# An antibody Fv against a gammaproteobacterial antibiotic biosynthesis monooxygenase

The surface this Fv covers on its target, an antibiotic biosynthesis monooxygenase from Gammaproteobacteria, runs along a helical stretch, around a loop and onto a strand. It mixes aromatic and aliphatic side chains with polar and acidic ones. All structures and binding outcomes here are computed, not measured.

Target sequence: MSANIILEIKASTGKIEEVKDFFREILPATRLYEGYISLDVLQNLDDPTELVISECWESREAYQQYFNWRAETGVFEKLASMIEGVPKVRFLENTGI

Starting Fv: VH: EVQLVESGGGLIQPGGSLRLSCAASGLTFSDNNMHWVRQAPGKGLEWVSVLYENGTTKYADSVKGRFTISRNNSKNTLYLQMNSLRAEDTAIYYCARSGRGGFDSWGQGTLVTVSS VL: DIQMTQSPSSVSASVGDRVTITCRASQGILGLLAWYQQKPGKAPQLLIYAAKKLESGVPPRFSGSGSGTDFTLTITSLQPEDFASYYCQQNFPFHYATFGGGTKVEIK

Folding the sequences together gives this model.
Amino acid sequence: MSANIILEIKASTGKIEEVKDFFREILPATRLYEGYISLDVLQNLDDPTELVISECWESREAYQQYFNWRAETGVFEKLASMIEGVPKVRFLENTGI
Amino acid sequence: EVQLVESGGGLIQPGGSLRLSCAASGLTFSDNNMHWVRQAPGKGLEWVSVLYENGTTKYADSVKGRFTISRNNSKNTLYLQMNSLRAEDTAIYYCARSGRGGFDSWGQGTLVTVSS
Amino acid sequence: DIQMTQSPSSVSASVGDRVTITCRASQGILGLLAWYQQKPGKAPQLLIYAAKKLESGVPPRFSGSGSGTDFTLTITSLQPEDFASYYCQQNFPFHYATFGGGTKVEIK
């Protein structure tokens, strides 16, 4: 069963371009990772410091393996240094509608 | 081998100030994310603050506005400036490095006692 | 904030016993949980990260399991050096690190 992930983040003051550059650096490896299907990095038109990352993976287990790998390589800790607050993460199933 | 050594603890009255230091060998603070974690006597562990390698800081709500984490890169030393101390700040204070999903290096701790 | 509920608060055990400690997160943390051992008068030491992975030098009698919100540390044959306090910690990115209340493992 495929898994859809919605991640919402808010860049720290003055760091939105640093966050975007960080995603440009790391996401090529994401797109090659086992179980990857698609992603989009979307910017909130009403608040340009907010990003929404919409991802699709072959399964929740595939995403979990990818997530563990990123945690082990320190990527999430580096991202945390350039964002405010706690990101909102949702794990969703496509309804087919 | 990473070694972290805290200092600067002591007895202080409520409302007072102290600065804790953490000296390192085997790591460079500007290349690492460094934390302060405290433990009240006979109690559990409580996260206090982080200084990220890029200079960004974050604080637990219980200390925000009173404590400041910083570093001096030329001395390879981490600091915790503690102002407006309260009795509930009494604890052993540890510096620690975050790594692969946990705090993988800890100092021995320094005791801060806040008492009238 | 993610609250960590750890149980039991203490356990009395004998050398050779199997000891199980549990930790529950107030929300899902994707297996990003660490376990620490703390001996009296010493700093904590990392035992397990990512719920299941042993830190270098940790004996194989220690194991971690669980995912989502429910996690377990198991010591399969308790040794004299294992009498200590144990803490879980969530490492979910972007949250303050929060610890469980601790479990003291004492000699029976």

Numbering is sequential along each chain, not by an antibody scheme. Binder residues carry VH or VL; all others are the target's. The baseline is the best design so far.

## CDR-L3, CDR-H3 and CDR-L1

Under VH p.Ser98Arg / VL p.Pro93Leu / VL p.His95Phe, the interface is predicted to become stronger. The pose shifts, and VL Leu93 lies against Val86 and Pro87, whereas the proline met Phe67 and Phe76. VL Phe95 trades the histidine's Val86 contact for Ala80, Ile83 and Gly85. VH Arg98 gives up the serine's hydrogen bond to Glu77 without finding a steady partner. Better nonpolar coverage of the loop may explain the gain, though no edit is isolated. All three enter the baseline.

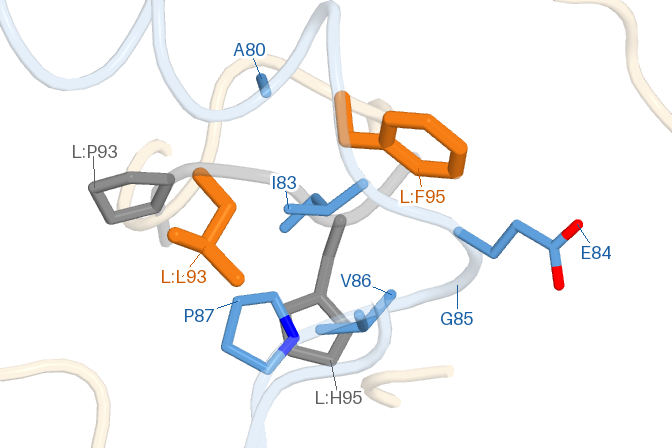
VL p.Pro93Leu / VL p.His95Phe near Ala80, Ile83, Val86 and Pro87, with the old binder laid onto the new pose, old side chains gray, new ones orange and target residues blue. Throughout, dashed lines are the polar contacts of just the one model drawn; some don't hold up in repeat predictions, and the text doesn't count them.

If the binder takes on VL p.Leu30Asp, its engagement is expected to be impaired. The aspartate keeps Phe67 and Phe91 and gains a hydrogen bond to Gln64, but loses Tyr63. That bond probably cannot repay the cost of desolvating a carboxylate among aromatic rings. The leucine stays.

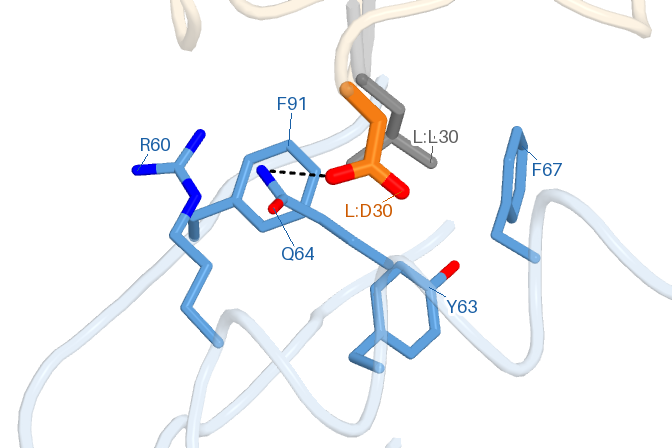
VL p.Leu30Asp beside Tyr63, Gln64, Phe67 and Phe91.

Were the binder to take on VH p.Asn33Arg / VL p.Gly28Leu / VL p.Leu93Val, the predicted result would be a large loss of binding. In the baseline, VH Asn33 only brushes Glu77, VL Gly28 grazes Phe91, and VL Leu93 rests on Val86 and Pro87. The variant cannot be placed reliably, so contacts offer no explanation, and it is dropped.

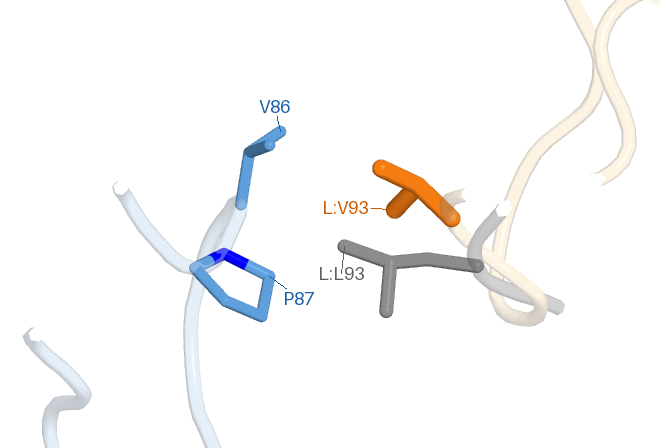
VL p.Leu93Val beside Val86 and Pro87.

## CDR-H2 and the light-chain loops

The VH p.Thr56Val / VH p.Lys58Glu / VL p.Leu93Trp design is modelled to engage far less strongly than the baseline. It alters the threonine lying on Ser81, reverses a charge near Ser12, Ala80 and Ile83, and enlarges the side chain facing Val86 and Pro87. No trustworthy pose emerges to show which matters, and the baseline stands.

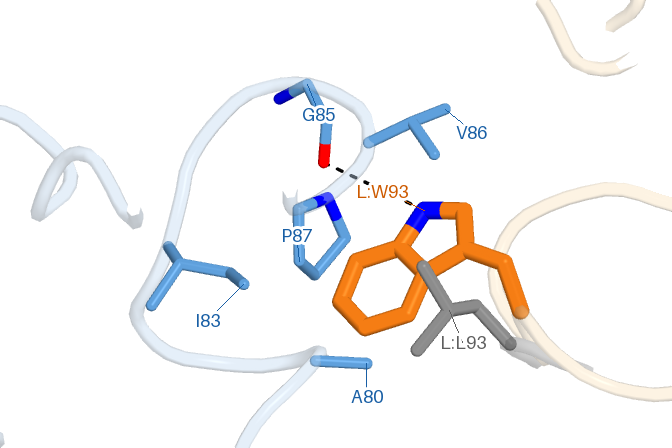
VL p.Leu93Trp with Ala80, Ile83, Val86 and Pro87.

The VH p.Thr56Ser / VH p.Lys58Asn / VL p.Phe95Leu design shows essentially unchanged predicted binding. VH Ser56 adds hydrogen bonds to Lys15 and the Ser81 backbone, while VH Asn58 loses the lysine's marginal contacts. VL Leu95 keeps Ala80 and Ile83 and exchanges Gly85 for Pro87. Elsewhere, VH Arg100 reaches Thr73 and VL Leu30 reaches Val89, but VL Phe92 leaves Phe67. Gains and losses may cancel; nothing is carried forward.

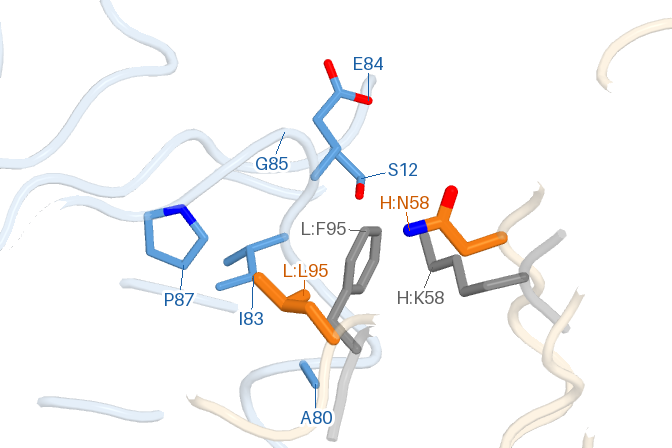
VH p.Lys58Asn / VL p.Phe95Leu near Ser12, Ala80, Ile83 and Pro87.

Under VH p.Tyr52Leu / VL p.Leu30Arg, the computed interface becomes much weaker. The edits remove the ring lying on Ser81 and put a charge where leucine met Tyr63, Phe67 and Phe91. Either could be costly, but without a dependable pose that is conjecture. Neither is kept.

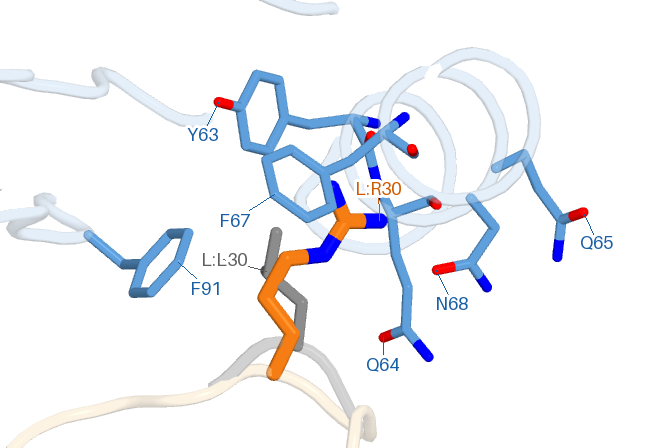
VL p.Leu30Arg near Tyr63, Gln64, Phe67 and Phe91, with the variant laid onto the earlier design's pose.

## The aromatic patch around Phe67

With VL p.Gly28Arg / VL p.Phe92Met / VL p.Leu93Phe, engagement is expected to be roughly preserved. VL Arg28 makes fuller contact with Phe91 but brings its charge close to Arg60. VL Met92 keeps Val89 and loses Phe67, while VL Phe93 leaves Val86, keeps Pro87 and picks up Phe67 and Phe76. One ring may be standing in for the other. The baseline is unchanged.

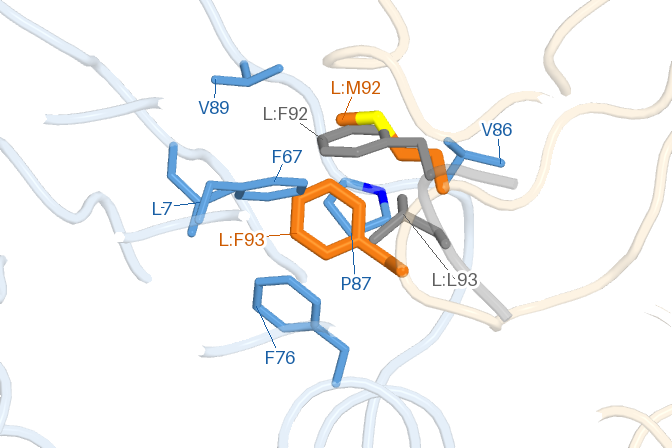
VL p.Phe92Met / VL p.Leu93Phe among Phe67, Phe76, Pro87 and Val89.

Were the binder to take on VL p.Leu30Val / VL p.Phe95Leu, the result would be a large improvement in predicted binding. Although smaller, VL Val30 retains Tyr63, Phe67 and Phe91 and adds Gln64 and Val89. VL Leu95 again meets Ala80, Ile83 and Pro87. VL Leu32 also gains Phe76, and VL Phe94 gains Ala71, suggesting that trimmer side chains let the light chain settle more snugly. Both edits join the baseline.

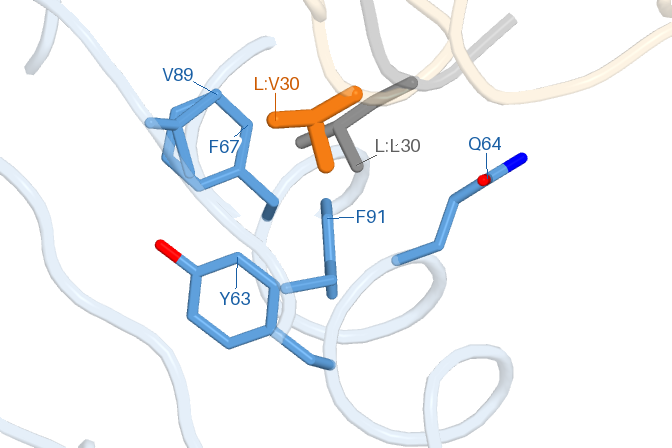
VL p.Leu30Val with Tyr63, Gln64, Phe67, Val89 and Phe91.

The VL p.Leu32Ser design is predicted to engage more strongly than that baseline. Local contacts do not explain this: leucine lay against Phe67, Ala71 and Phe76, and serine scarcely reaches Phe67. Removing bulk may let neighbours adjust, since framework residue VL Ile2 now meets Val86, and VL Val30 replaces its packing against Gln64 with a hydrogen bond from its own backbone. The serine is carried forward.

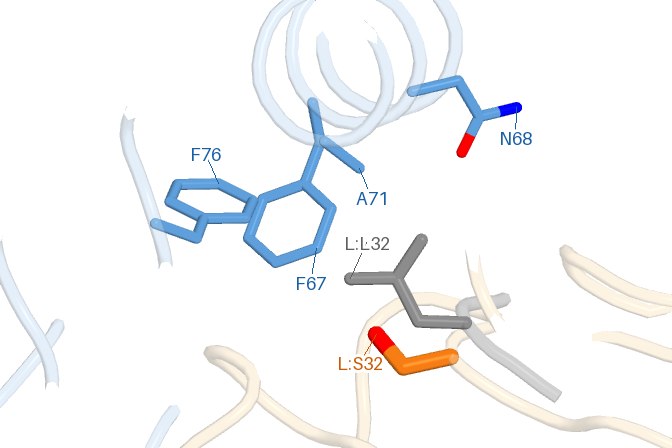
VL p.Leu32Ser near Phe67, Asn68, Ala71 and Phe76.

## The helical face around Glu77 and Ser81

The VH p.Asn54Asp / VL p.Phe92Tyr / VL p.Phe94Leu design shows sharply reduced predicted binding. VH Asp54 preserves the hydrogen bond to Ser81, but VL Tyr92 loses Leu7, VL Leu94 loses Ala71, and VH Asn33 comes off Glu77. Thinner packing is a plausible cause, as is added negative charge facing an acidic surface. The edits are discarded.

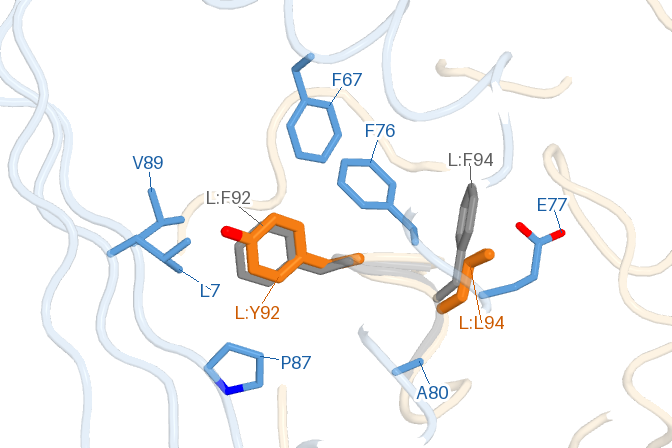
VL p.Phe92Tyr / VL p.Phe94Leu among Leu7, Phe67, Phe76 and Glu77.

Under VH p.Arg100Phe / VL p.Gly31His / VL p.Phe94Lys, the modelled interface becomes far weaker. Yet new contacts appear: VH Phe100 meets Glu72, and VL His31 meets Gln64, Phe67 and Asn68, where their predecessors hardly reached the target. VL Lys94 forms a salt bridge with Glu77 and a hydrogen bond to the Ala71 backbone. These may not offset replacing a ring with a charge against Phe76, or losing the VL Val30 backbone bond to Gln64. The baseline stands.

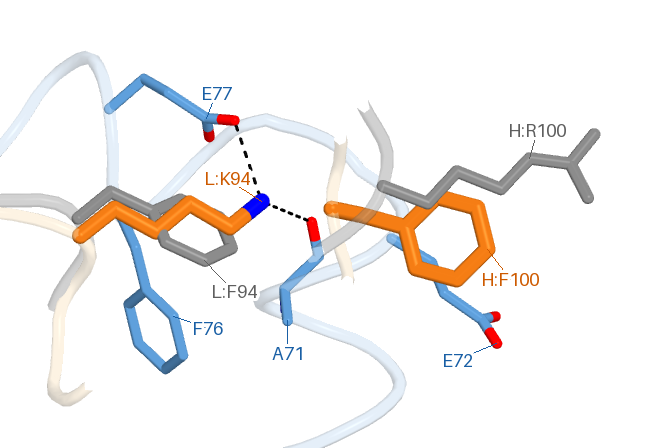
VH p.Arg100Phe / VL p.Phe94Lys beside Ala71, Glu72, Phe76 and Glu77.

If the binder takes on VH p.Asn33Thr, its predicted engagement stays about the same. Threonine lies against Glu77 as asparagine did and adds a hydrogen bond, which perhaps only replaces one to water. The asparagine remains.

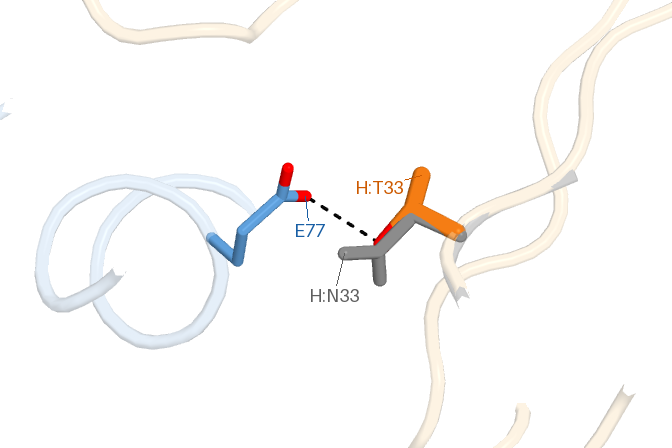
VH p.Asn33Thr beside Glu77.

VH p.Tyr52Glu would bring a large loss of computed binding. Tyrosine covers Ala80 and Ser81, whereas glutamate merely grazes the like-charged Glu77. VH Asn54 also loses its bond to Ser81. VH Asn33 switches from packing to hydrogen bonding with Glu77, and VL Tyr96 gains Val86, but these apparently cannot offset the lost ring and added charge. The tyrosine stays.

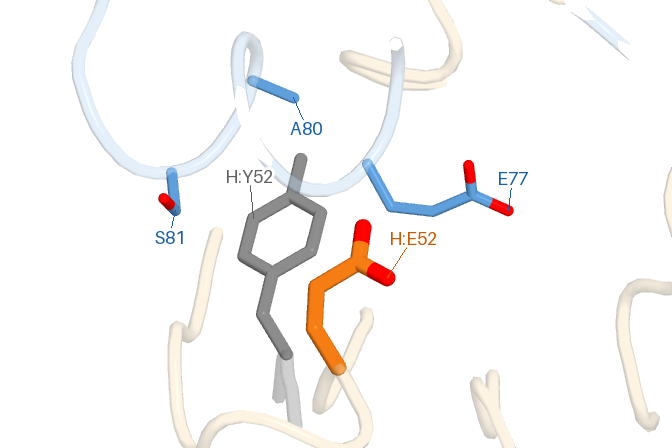
VH p.Tyr52Glu near Glu77, Ala80 and Ser81.

## From the helices to the Pro87–Phe91 edge

The VH p.Arg98Ser / VL p.Val30Leu / VL p.Leu95Phe design is modelled to engage much less strongly than the baseline. By now VH Arg98 has a salt bridge with Glu77, which serine forfeits. VL Leu30 trades Val89 for packing against Gln64, and VL Phe95 keeps the leucine's partners. Despite some gains elsewhere, VL Gln27 and VL Phe92 both lose Pro87, and VH Asn33 loses Glu77. The cost could be electrostatic, steric or both, and no reversion is kept.

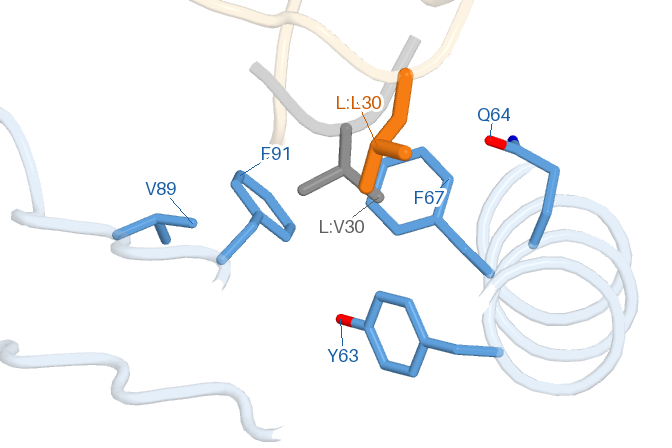
VL p.Val30Leu with Tyr63, Gln64, Phe67, Val89 and Phe91.

The VH p.Tyr52Thr / VL p.Phe92Trp / VL p.Tyr96Arg design shows greatly reduced predicted binding. VL Trp92 keeps the phenylalanine's partners and adds a hydrogen bond to the Pro87 backbone. VL Arg96 loses faint contacts with Glu84 and Gly85. VH Thr52 abandons Ala80 and Ser81, while VH Thr56 leaves Ser81 and VH Lys58 loses its bond to the Ile83 backbone. This suggests a loosened CDR-H2, though the edits are not separated. The baseline holds.

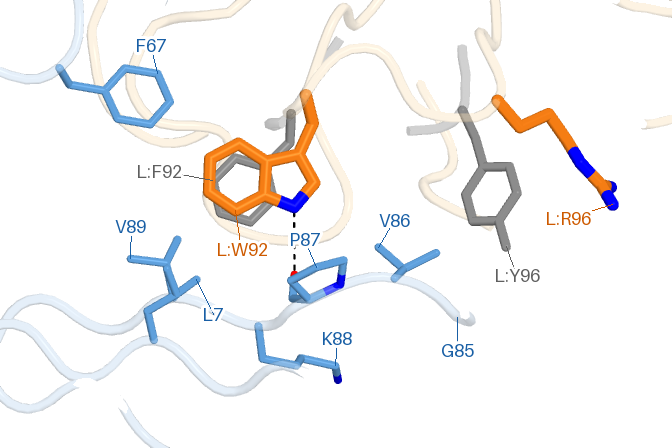
VL p.Phe92Trp / VL p.Tyr96Arg near Leu7, Phe67, Gly85, Pro87 and Val89.

Under VL p.Val30Leu alone, the interface is predicted to become weaker. Both residues touch Tyr63, Phe67, Val89 and Phe91 and keep the backbone bond to Gln64, so the contacts do not explain it; the compact valine presumably fits better, and it stays. The loss is smaller than in the triple reversion, implying that VH Arg98, VL Leu95 or both also contribute.

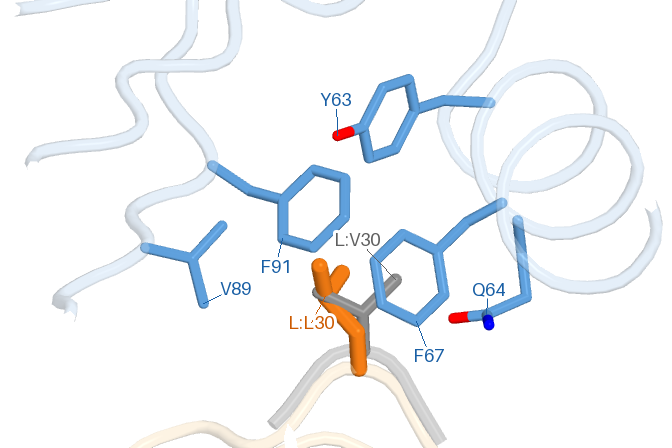
VL p.Val30Leu beside Tyr63, Phe67, Val89 and Phe91.

## The whole interface

The best design carries VH p.Ser98Arg / VL p.Leu30Val / VL p.Leu32Ser / VL p.Pro93Leu / VL p.His95Leu. It is predicted to bind far better than the starting Fv, with a confidently modelled interface.

Final Fv: VH: EVQLVESGGGLIQPGGSLRLSCAASGLTFSDNNMHWVRQAPGKGLEWVSVLYENGTTKYADSVKGRFTISRNNSKNTLYLQMNSLRAEDTAIYYCARRGRGGFDSWGQGTLVTVSS VL: DIQMTQSPSSVSASVGDRVTITCRASQGIVGSLAWYQQKPGKAPQLLIYAAKKLESGVPPRFSGSGSGTDFTLTITSLQPEDFASYYCQQNFLFLYATFGGGTKVEIK

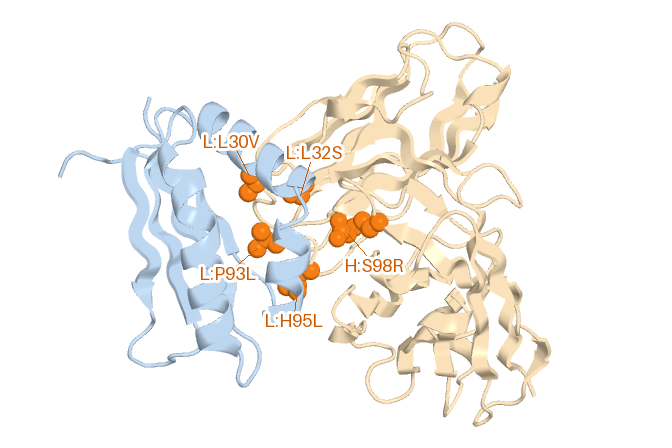
The final complex, with the target pale blue, the binder pale orange and side chains that differ from the start as orange spheres.

The predictions favor a nonpolar light-chain core of well-fitted side chains. VL Val30 sits among Tyr63, Phe67, Val89 and Phe91, with a small serine nearby at VL 32. In CDR-L3, VL Phe92 reaches Leu7 and Val89, VL Leu93 spans Phe67, Phe76 and Pro87, VL Phe94 covers Ala71 and Phe76, and VL Leu95 covers Ala80 and Ile83, although these positions changed only in combinations. On the heavy chain, the models favor the VH Tyr52 ring over Ala80 and Ser81, polar neighbours that hydrogen-bond to Ser81 and the Ile83 backbone, and probably VH Arg98 opposite Glu77.

They disfavor charge at VL 30 and VH 52, possibly also at VL 94, and leucine's extra bulk at VL 30 and VL 32. On this surface, a new hydrogen bond or salt bridge is not expected to repay disturbing the nonpolar fit.